# Which side chains suit a two-helix minibinder on an AAA-ATPase-like domain?

The target here is a bacterial AAA-ATPase-like domain-containing protein, and the sequence may be only one domain of it. The binder is a 66-residue minibinder. No measured affinities stand behind any of this: the structures and the binding outcomes alike are computed.

Target sequence: MVDDFEKDNPGFFYNPSKTFIDLYMKSGFYIAELVKRLYNSKCLKNTFPNFEERLKRILENQVCGFVPSPFIYNISTNFIFGNLSRDISRKNFVLEDTIPAAKEGKLQKLVDKYFE

Starting design: HLSPAEREYRRFKARLREIFEEYRRDPKNETARRLARAFALGLLQTPGPSAADRREFEGILREVAQ

Computed backbone of the complex, before any changes:
Amino acid sequence: MVDDFEKDNPGFFYNPSKTFIDLYMKSGFYIAELVKRLYNSKCLKNTFPNFEERLKRILENQVCGFVPSPFIYNISTNFIFGNLSRDISRKNFVLEDTIPAAKEGKLQKLVDKYFE
Amino acid sequence: HLSPAEREYRRFKARLREIFEEYRRDPKNETARRLARAFALGLLQTPGPSAADRREFEGILREVAQ
């Protein structure tokens, strides 16, 4: 089952310095599809014609996520990054279980800690 | 009685097999190919798989590699 919080909450991606966030990553499918859509957009193709610079821009500046376990982290980063250069930072993908913070009403504080 | 980690492993193993079957039915499905590769690599990067499971995942990886 791949239904997630983002489909039911269209306003959730409202951080202007981060375009899209996945609060509870499962396989990286959502992030990978966002990267594919952004990569193929006319705007980013015109601004970053070099594919490596374009992917670096997207992965370091426009998508981010919280990954709840090392197991999922390995799967999701292999899916998102594939064979891409190691020079692209993985810092936007944080190994952190967001459920405790969400239960305590502190989820926004956690997001701000990592993704001002 | 399974630990949370063992339950998670079994779930992702079952998902890999489903994705790989989807790829085998339609090798032009690039999403299925990439998912199968990512799951196989992710599972192989853990210490938990049995020797038989490791051989299965390595076989899948060889088939879906570009």
């Amino acid at each position: 089952m791949v239904d997630d919080f983002e489909k039911d909450n269209p306003g959730f991606f409202y951080n202007p310095s981060k375009t899209f966030i996945d609060l509870y990553m499962k396989s990286g499918f959502y992030i990978a599809e966002l990267v594919k859509r952004l990569y193929n957009s006319k705007c980013l193709k015109n601004t970053f014609p070099n594919f490596e610079e374009r992917l670096k821009r997207i992965l370091e500046n426009q998508v981010c996520g919280f990954v709840p376990s090392p197991f999922i982290y390995n799967i999701s980063t292999n899916f998102i990054f594939g064979n891409l250069s190691r020079d692209i930072s993985r810092k936007n993908f944080v190994l952190e279980d967001t459920i405790p913070a969400a239960k305590e009403g502190k989820l926004q504080k956690l997001v701000d800690k990592y993704f001002e | 009685h399974l630990s949370p980690a063992e339950r998670e492993y079994r779930r992702f193993k079952a998902r890999l097999r489903e994705i790989f079957e989807e790829y085998r039915r339609d090798p032009k499905n690039e999403t299925a190919r990439r998912l199968a590769r990512a799951f196989a690599l992710g599972l192989l990067q853990t210490p938990g798989p049995s020797a038989a499971d490791r051989r299965e995942f390595e076989g899948i990886l060889r088939e879906v590699a570009q």

In its modelled pose, the starting design laid two helices and the loop after them against a mostly helical patch of the target. The centre of that patch was greasy: target Phe71, Ile72 and Ile75, with Phe29 and Phe79 also in reach. Target Asn74, Asn78, Asn83 and Ser69 added polar spots among and around them.

From helix 1, binder Glu8 hydrogen-bonded to target Ser69 and touched Phe71. Binder Tyr9 also lay on Phe71, and Phe12 covered Phe71, Ile72 and Ile75. From helix 2, Thr31 met Phe29, while Arg34 and Leu35 covered Phe79. Arg37 hydrogen-bonded to Asn83, Ala38 and Leu41 sat by Asn78, and Phe39 reached Ser27 and Ile75. Leu43 and the loop residue Thr46 returned to Phe71, and Gln45 hydrogen-bonded to Asn78.

Each variant below was built on the incumbent, meaning the best design so far, and compared with it.

## 1. Tyr9→Ala + Phe39→Tyr + Leu41→Gly

After Tyr9→Ala + Phe39→Tyr + Leu41→Gly, the binder was predicted to bind more tightly, and this variant became the incumbent. Ala9 still touched target Phe71 with far less side chain. Tyr39 kept Ile75 but lost Ser27, and Gly41 had only slight contact with Asn78. Elsewhere, the binder's Thr46 gained a hydrogen bond to Asn74 and contact with Pro70, Gln45 gained contact with Asn74, and Arg37 lost its hydrogen bond to Asn83. The new polar contacts may have outweighed the losses, but the three mutations can't be separated.

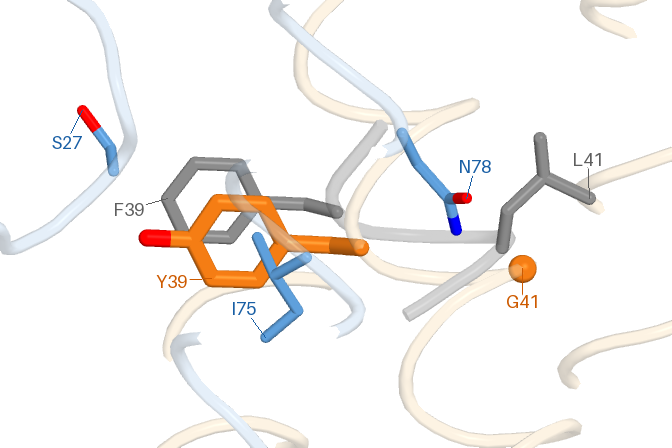
Phe39→Tyr and Leu41→Gly near target Ser27, Ile75 and Asn78, with the old side chains in gray, the new ones in orange and the target's residues in blue. Only one of the repeated predictions is pictured each time, with dashes for its possible hydrogen bonds; the text goes by what most predictions agree on, which may be fewer bonds.

## 2. Glu8→Asp + Leu35→Phe

It seems that the Glu8→Asp + Leu35→Phe variant was predicted to bind the target far less strongly than the incumbent, which therefore stayed. Glu8 had been hydrogen-bonded to target Ser69 and resting on Phe71, while Leu35 covered Phe79. The model gave no trustworthy placement for the variant, so its new contacts are unknown. Aspartate keeps the negative charge on a shorter side chain, which may not have reached Ser69 as well; the bulkier Phe35 could equally be to blame.

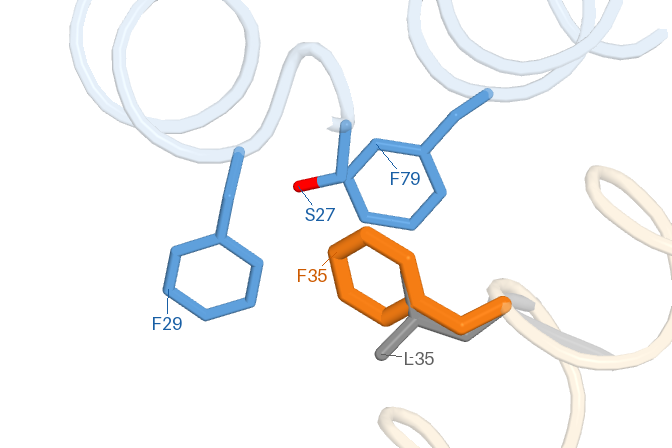
Leu35→Phe near target Ser27, Phe29 and Phe79, with the variant laid onto the earlier design's pose.

## 3. Ala5→Gly + Pro47→Ser

The interaction between the target and the Ala5→Gly + Pro47→Ser variant was predicted to suffer badly, so the incumbent was kept. Ala5, near the start of helix 1, and Pro47, in the loop after helix 2, had each only grazed target Phe71. Contacts that small don't explain so large a drop, and the variant's own pose was unreliable. One possibility is added flexibility, since glycine loosens helices and serine is less rigid than proline.

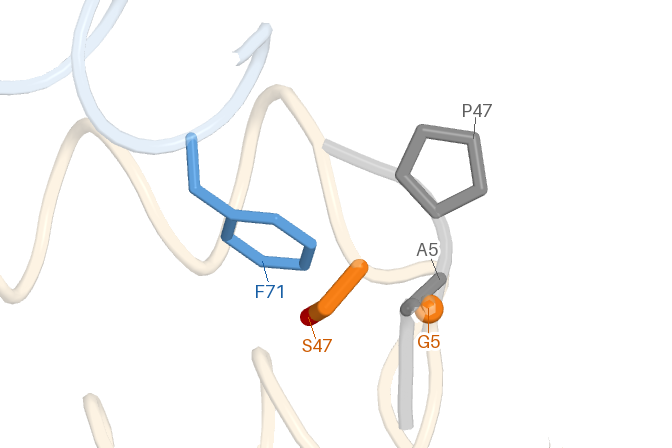
Ala5→Gly and Pro47→Ser near target Phe71.

## 4. Ala5→Val

The Ala5→Val variant was predicted to lose affinity for the target, and the incumbent stayed in place. This mutation stood alone. Val5 made fuller contact with target Phe71 than Ala5 had, yet the prediction still went down. More greasy contact was evidently not enough here; the extra bulk may have fitted poorly at this edge of the interface.

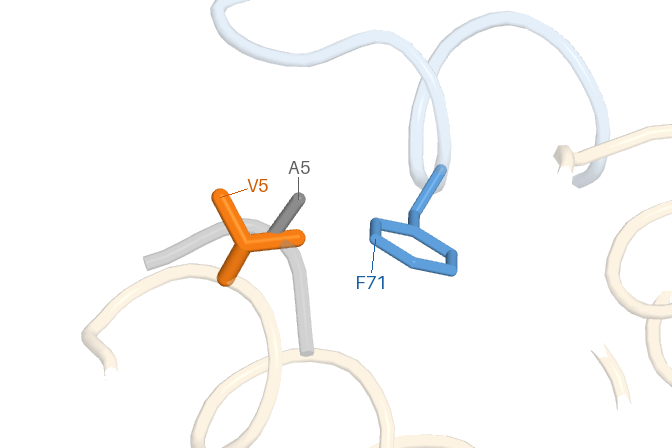
Ala5→Val near target Phe71.

## 5. Tyr23→Trp

Tyr23→Trp was predicted to make the binder far looser than the incumbent, which was retained. Tyr23, late in helix 1, had no steady contact with the target, and the variant came back without a dependable pose. The interface therefore offers no explanation. An effect on the binder's own folding is conceivable, but the contacts can't show it.

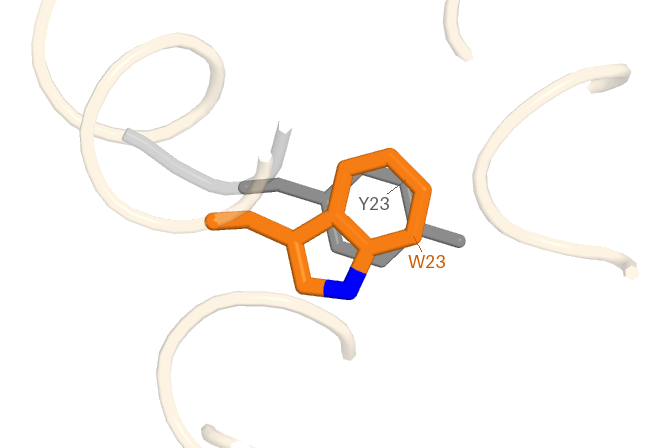
Tyr23→Trp, with no target residue close enough to be drawn.

## 6. Ala9→Met + Thr31→Glu + Tyr39→His

Binding of the binder after Ala9→Met + Thr31→Glu + Tyr39→His was predicted to be worse than that of the incumbent, so none of the three was carried forward. Before the change, Ala9 touched target Phe71, Thr31 lay on Phe29 and Tyr39 lay on Ile75. The new placement was too uncertain to read. A charged glutamate facing the aromatic Phe29 is a plausible problem, though the other two mutations may have contributed.

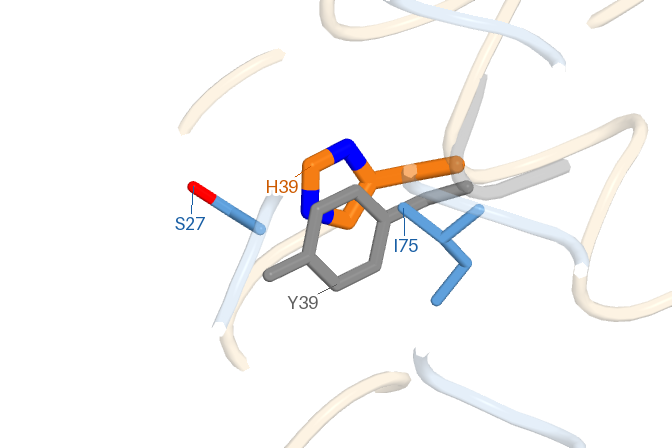
Tyr39→His near target Ser27 and Ile75.

## 7. Phe12→Leu

After Phe12→Leu, the binder was predicted to bind much more tightly, and Leu12 was carried forward in the new incumbent. This was a single mutation in the middle of helix 1. Leu12 touched the same target residues as Phe12 had: Phe71, Ile72 and Ile75. The only contact lost elsewhere was Thr46's with Pro70. The contacts alone don't account for the size of the gain; a smaller, still greasy side chain may simply have fitted this spot better.

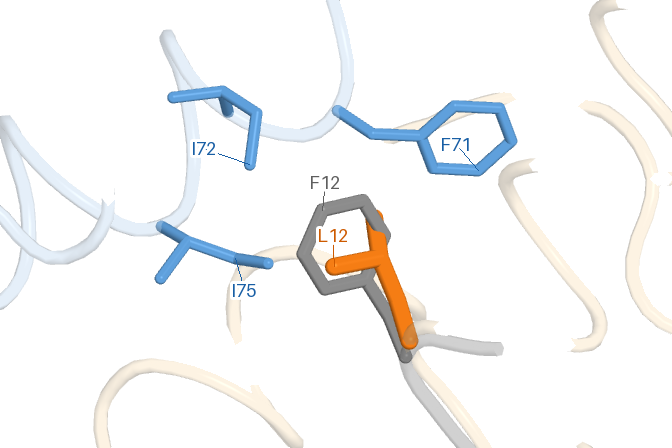
Phe12→Leu near target Phe71, Ile72 and Ile75.

## 8. Leu35→Phe + Ala38→Leu

It seems that the Leu35→Phe + Ala38→Leu variant was predicted to bind the target less strongly than the incumbent, which remained the reference. Leu35 had covered target Phe79. Ala38 had touched Ile75, Asn78 and Phe79, with its backbone hydrogen-bonded to Asn78. In the variant the binder sat differently: Phe35 lay against target Val35, Lys36, Tyr39 and Leu55, and Leu38 against Gly82 and Leu84. The added bulk may not have fitted the original arrangement, but the pair can't be split.

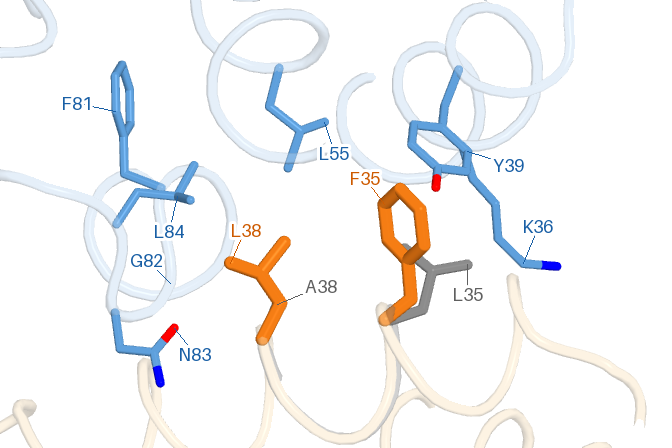
Leu35→Phe and Ala38→Leu near target Lys36, Tyr39, Leu55, Phe81, Gly82, Asn83 and Leu84, with the old binder laid onto the new pose.

## 9. Leu35→Arg + Tyr39→His

The interaction between the target and the Leu35→Arg + Tyr39→His variant was predicted to suffer badly, and the incumbent held its place. Leu35 had been lying on target Phe79 and Tyr39 on Ile75. No reliable pose emerged for the replacements. Swapping a greasy leucine for a charged arginine probably costs something beside Phe79, though Tyr39→His may share the blame.

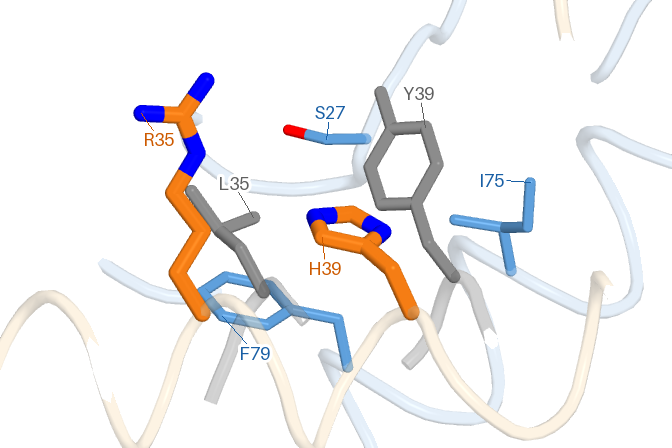
Leu35→Arg and Tyr39→His near target Ser27, Ile75 and Phe79, with the variant laid onto the earlier design's pose.

## 10. Arg37→Lys + Gly42→Pro + Leu43→Ile

The Arg37→Lys + Gly42→Pro + Leu43→Ile variant was predicted to lose much of its affinity for the target, so the incumbent did not change. In the incumbent, Arg37 only brushed target Asn83, Gly42 lay lightly against Asn74, Ile75 and Asn78, and Leu43 sat firmly on Phe71. The variant's pose could not be trusted. Proline commonly disrupts a helix, which makes Gly42→Pro a reasonable suspect but not a proven one.

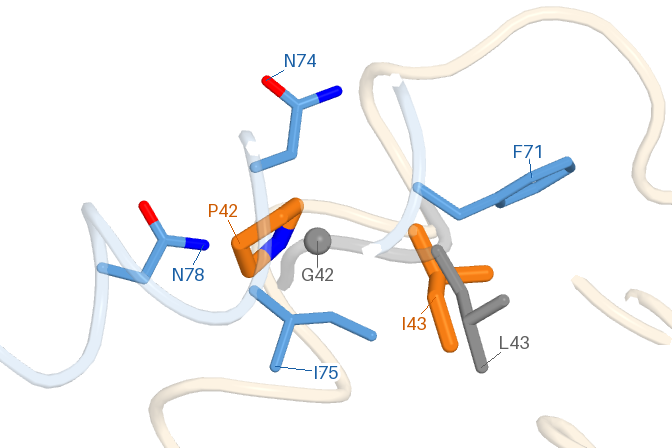
Gly42→Pro and Leu43→Ile near target Phe71, Asn74, Ile75 and Asn78, with the variant laid onto the earlier design's pose.

## 11. Phe20→His + Gly41→Leu

Phe20→His + Gly41→Leu was predicted to make the binder tighter than the incumbent, and the variant took over that role. Position 20 had no steady target contact before or after. Gly41 had barely met target Asn78, whereas Leu41, the starting design's residue, covered it properly. Arg37 also regained its hydrogen bond to Asn83, and Thr46 its contact with Pro70. The fuller contacts may have helped, but an indirect effect of His20 can't be excluded.

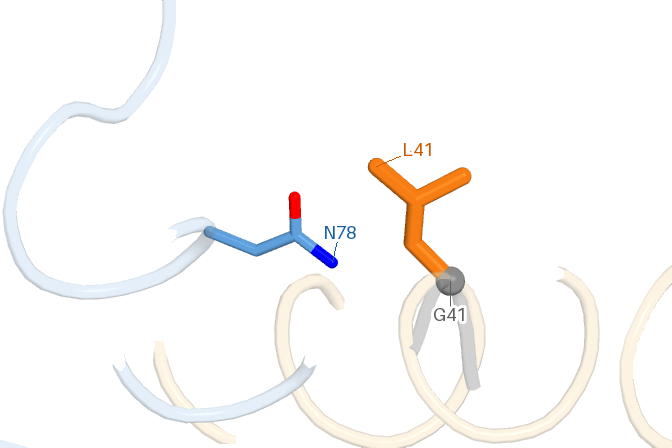
Gly41→Leu near target Asn78.

## 12. Thr46→Ile

Binding of the binder after Thr46→Ile was predicted to be far worse than that of the incumbent, which kept Thr46. The loop's Thr46 had touched target Pro70 and Phe71 and hydrogen-bonded to Asn74. Ile46 kept both greasy contacts but lost the hydrogen bond, as its side chain has no polar group to offer. Contact between Tyr39 and Ser27, and the hydrogen bond from Gln45 to Asn78, disappeared too. With only one mutation made, the predicted loss traces to this position.

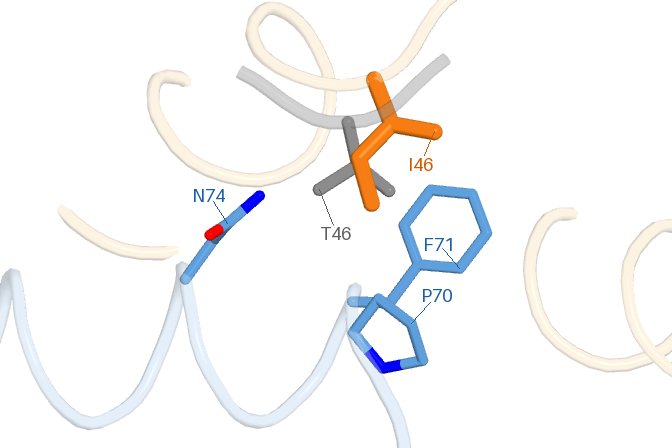
Thr46→Ile near target Pro70, Phe71 and Asn74.

## 13. Arg37→Phe + Tyr39→Gln

After Arg37→Phe + Tyr39→Gln, the binder was predicted to bind much more loosely, and neither mutation was kept. Arg37 had been hydrogen-bonded to target Asn83, while Tyr39 covered Ser27 and Ile75. The variant's placement was unresolved. Phenylalanine can't replace arginine's polar contact, and glutamine gives up the aromatic ring; either could matter.

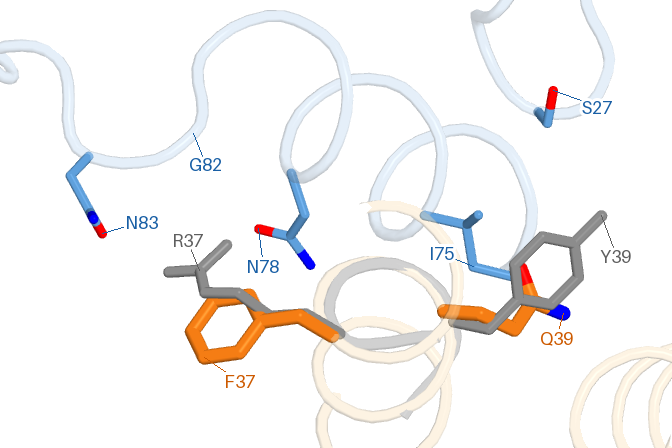
Arg37→Phe and Tyr39→Gln near target Ser27, Ile75, Asn78, Gly82 and Asn83, with the variant laid onto the earlier design's pose.

## 14. Leu12→Ala + Ile19→Leu

It seems that the Leu12→Ala + Ile19→Leu variant was predicted to bind the target far less strongly than the incumbent, which carried on unchanged. Leu12 had covered target Phe71, Ile72 and Ile75; Ala12 reached only Phe71. Position 19 had no steady target contact either way. Ala9 also lost Phe71, and Gln45 lost its contact with Asn74 and its hydrogen bond to Asn78. Alanine was probably too small to fill the space, though Ile19→Leu wasn't tested separately.

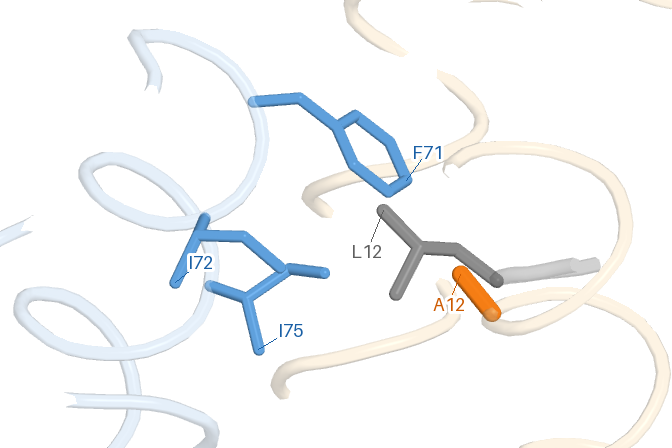
Leu12→Ala near target Phe71, Ile72 and Ile75.

## 15. Thr31→Ala + Arg34→Val + Arg37→Tyr

The interaction between the target and the Thr31→Ala + Arg34→Val + Arg37→Tyr variant was predicted to suffer badly, leaving the incumbent in place. Thr31 had touched target Phe29. Arg34 had lain on Phe79 and hydrogen-bonded to its backbone, and Arg37 had hydrogen-bonded to Asn83. What replaced those contacts is unclear, as the pose was unreliable. Valine can't make Arg34's side-chain hydrogen bond, which may be part of the loss.

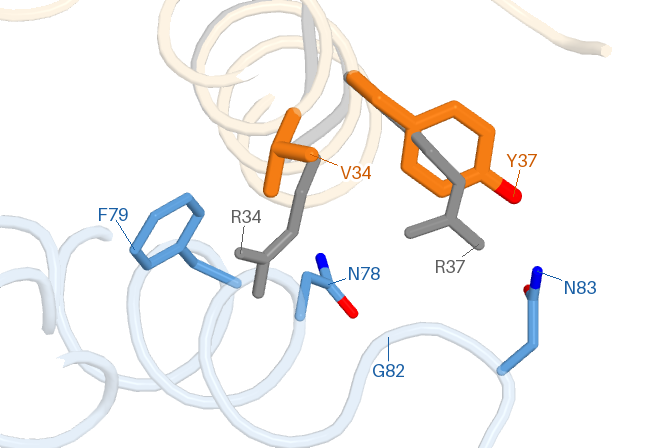
Arg34→Val and Arg37→Tyr near target Asn78, Phe79, Gly82 and Asn83, with the variant laid onto the earlier design's pose.

## 16. Pro47→Glu

The Pro47→Glu variant was predicted to keep about the affinity of the incumbent, so the incumbent was left as it was. Both Pro47 and Glu47 only skimmed target Phe71. With so little contact at stake, this loop position probably has little direct say in binding.

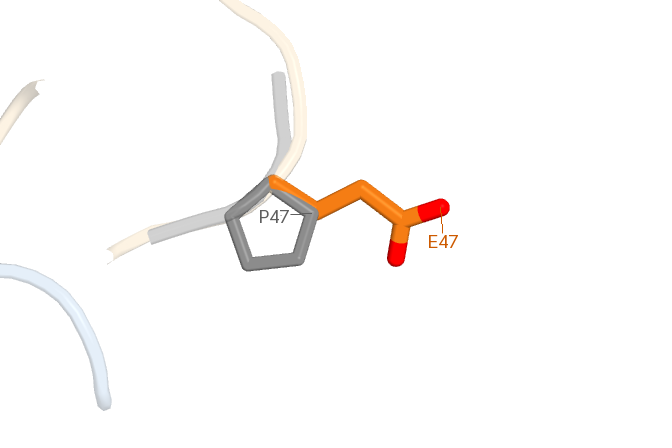
Pro47→Glu, with no target residue close enough to be drawn.

## The final design, and what this target wants

The overall best was the variant from section 11, predicted to bind far more strongly than the starting design. It differs from the start by Tyr9→Ala, Phe12→Leu, Phe20→His and Phe39→Tyr.

Final design: HLSPAEREARRLKARLREIHEEYRRDPKNETARRLARAYALGLLQTPGPSAADRREFEGILREVAQ

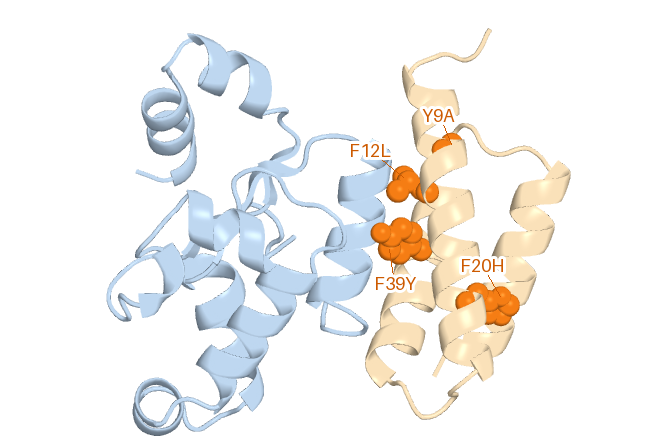
The whole final complex, with the target in pale blue, the binder in pale orange and the side chains that differ from the start as orange spheres.

The predictions favored a mid-sized greasy side chain at binder position 12, against target Phe71, Ile72 and Ile75. Leucine came out ahead of phenylalanine in a clean comparison, while alanine fell behind alongside a second mutation. Thr46 was the other clear case: it pairs greasy contact with a hydrogen bond to Asn74, and isoleucine kept only the former.

Other preferences are less certain because mutations came together. Leu35 on Phe79 was never improved upon by phenylalanine or arginine. Arg34 and Arg37 supplied polar contacts at Phe79's backbone and Asn83, and variants replacing them were predicted to lose affinity. Tyr39 arrived in a favored group, and those swapping it for histidine or glutamine fell behind. Small Ala9 was also part of a predicted gain, and Glu8, Thr31, Ala38 and Leu43 are best left alone for now.

The predictions advise against valine at position 5, even though it adds contact, and against tryptophan at 23, even though it lies off the interface. Be wary, too, of proline at 42 and of charge in place of Thr31 or Leu35, facing Phe29 or Phe79. Position 47 tolerated glutamate. In short, the modelled site favors a fitted greasy centre with polar partners for its asparagines, not simply more bulk.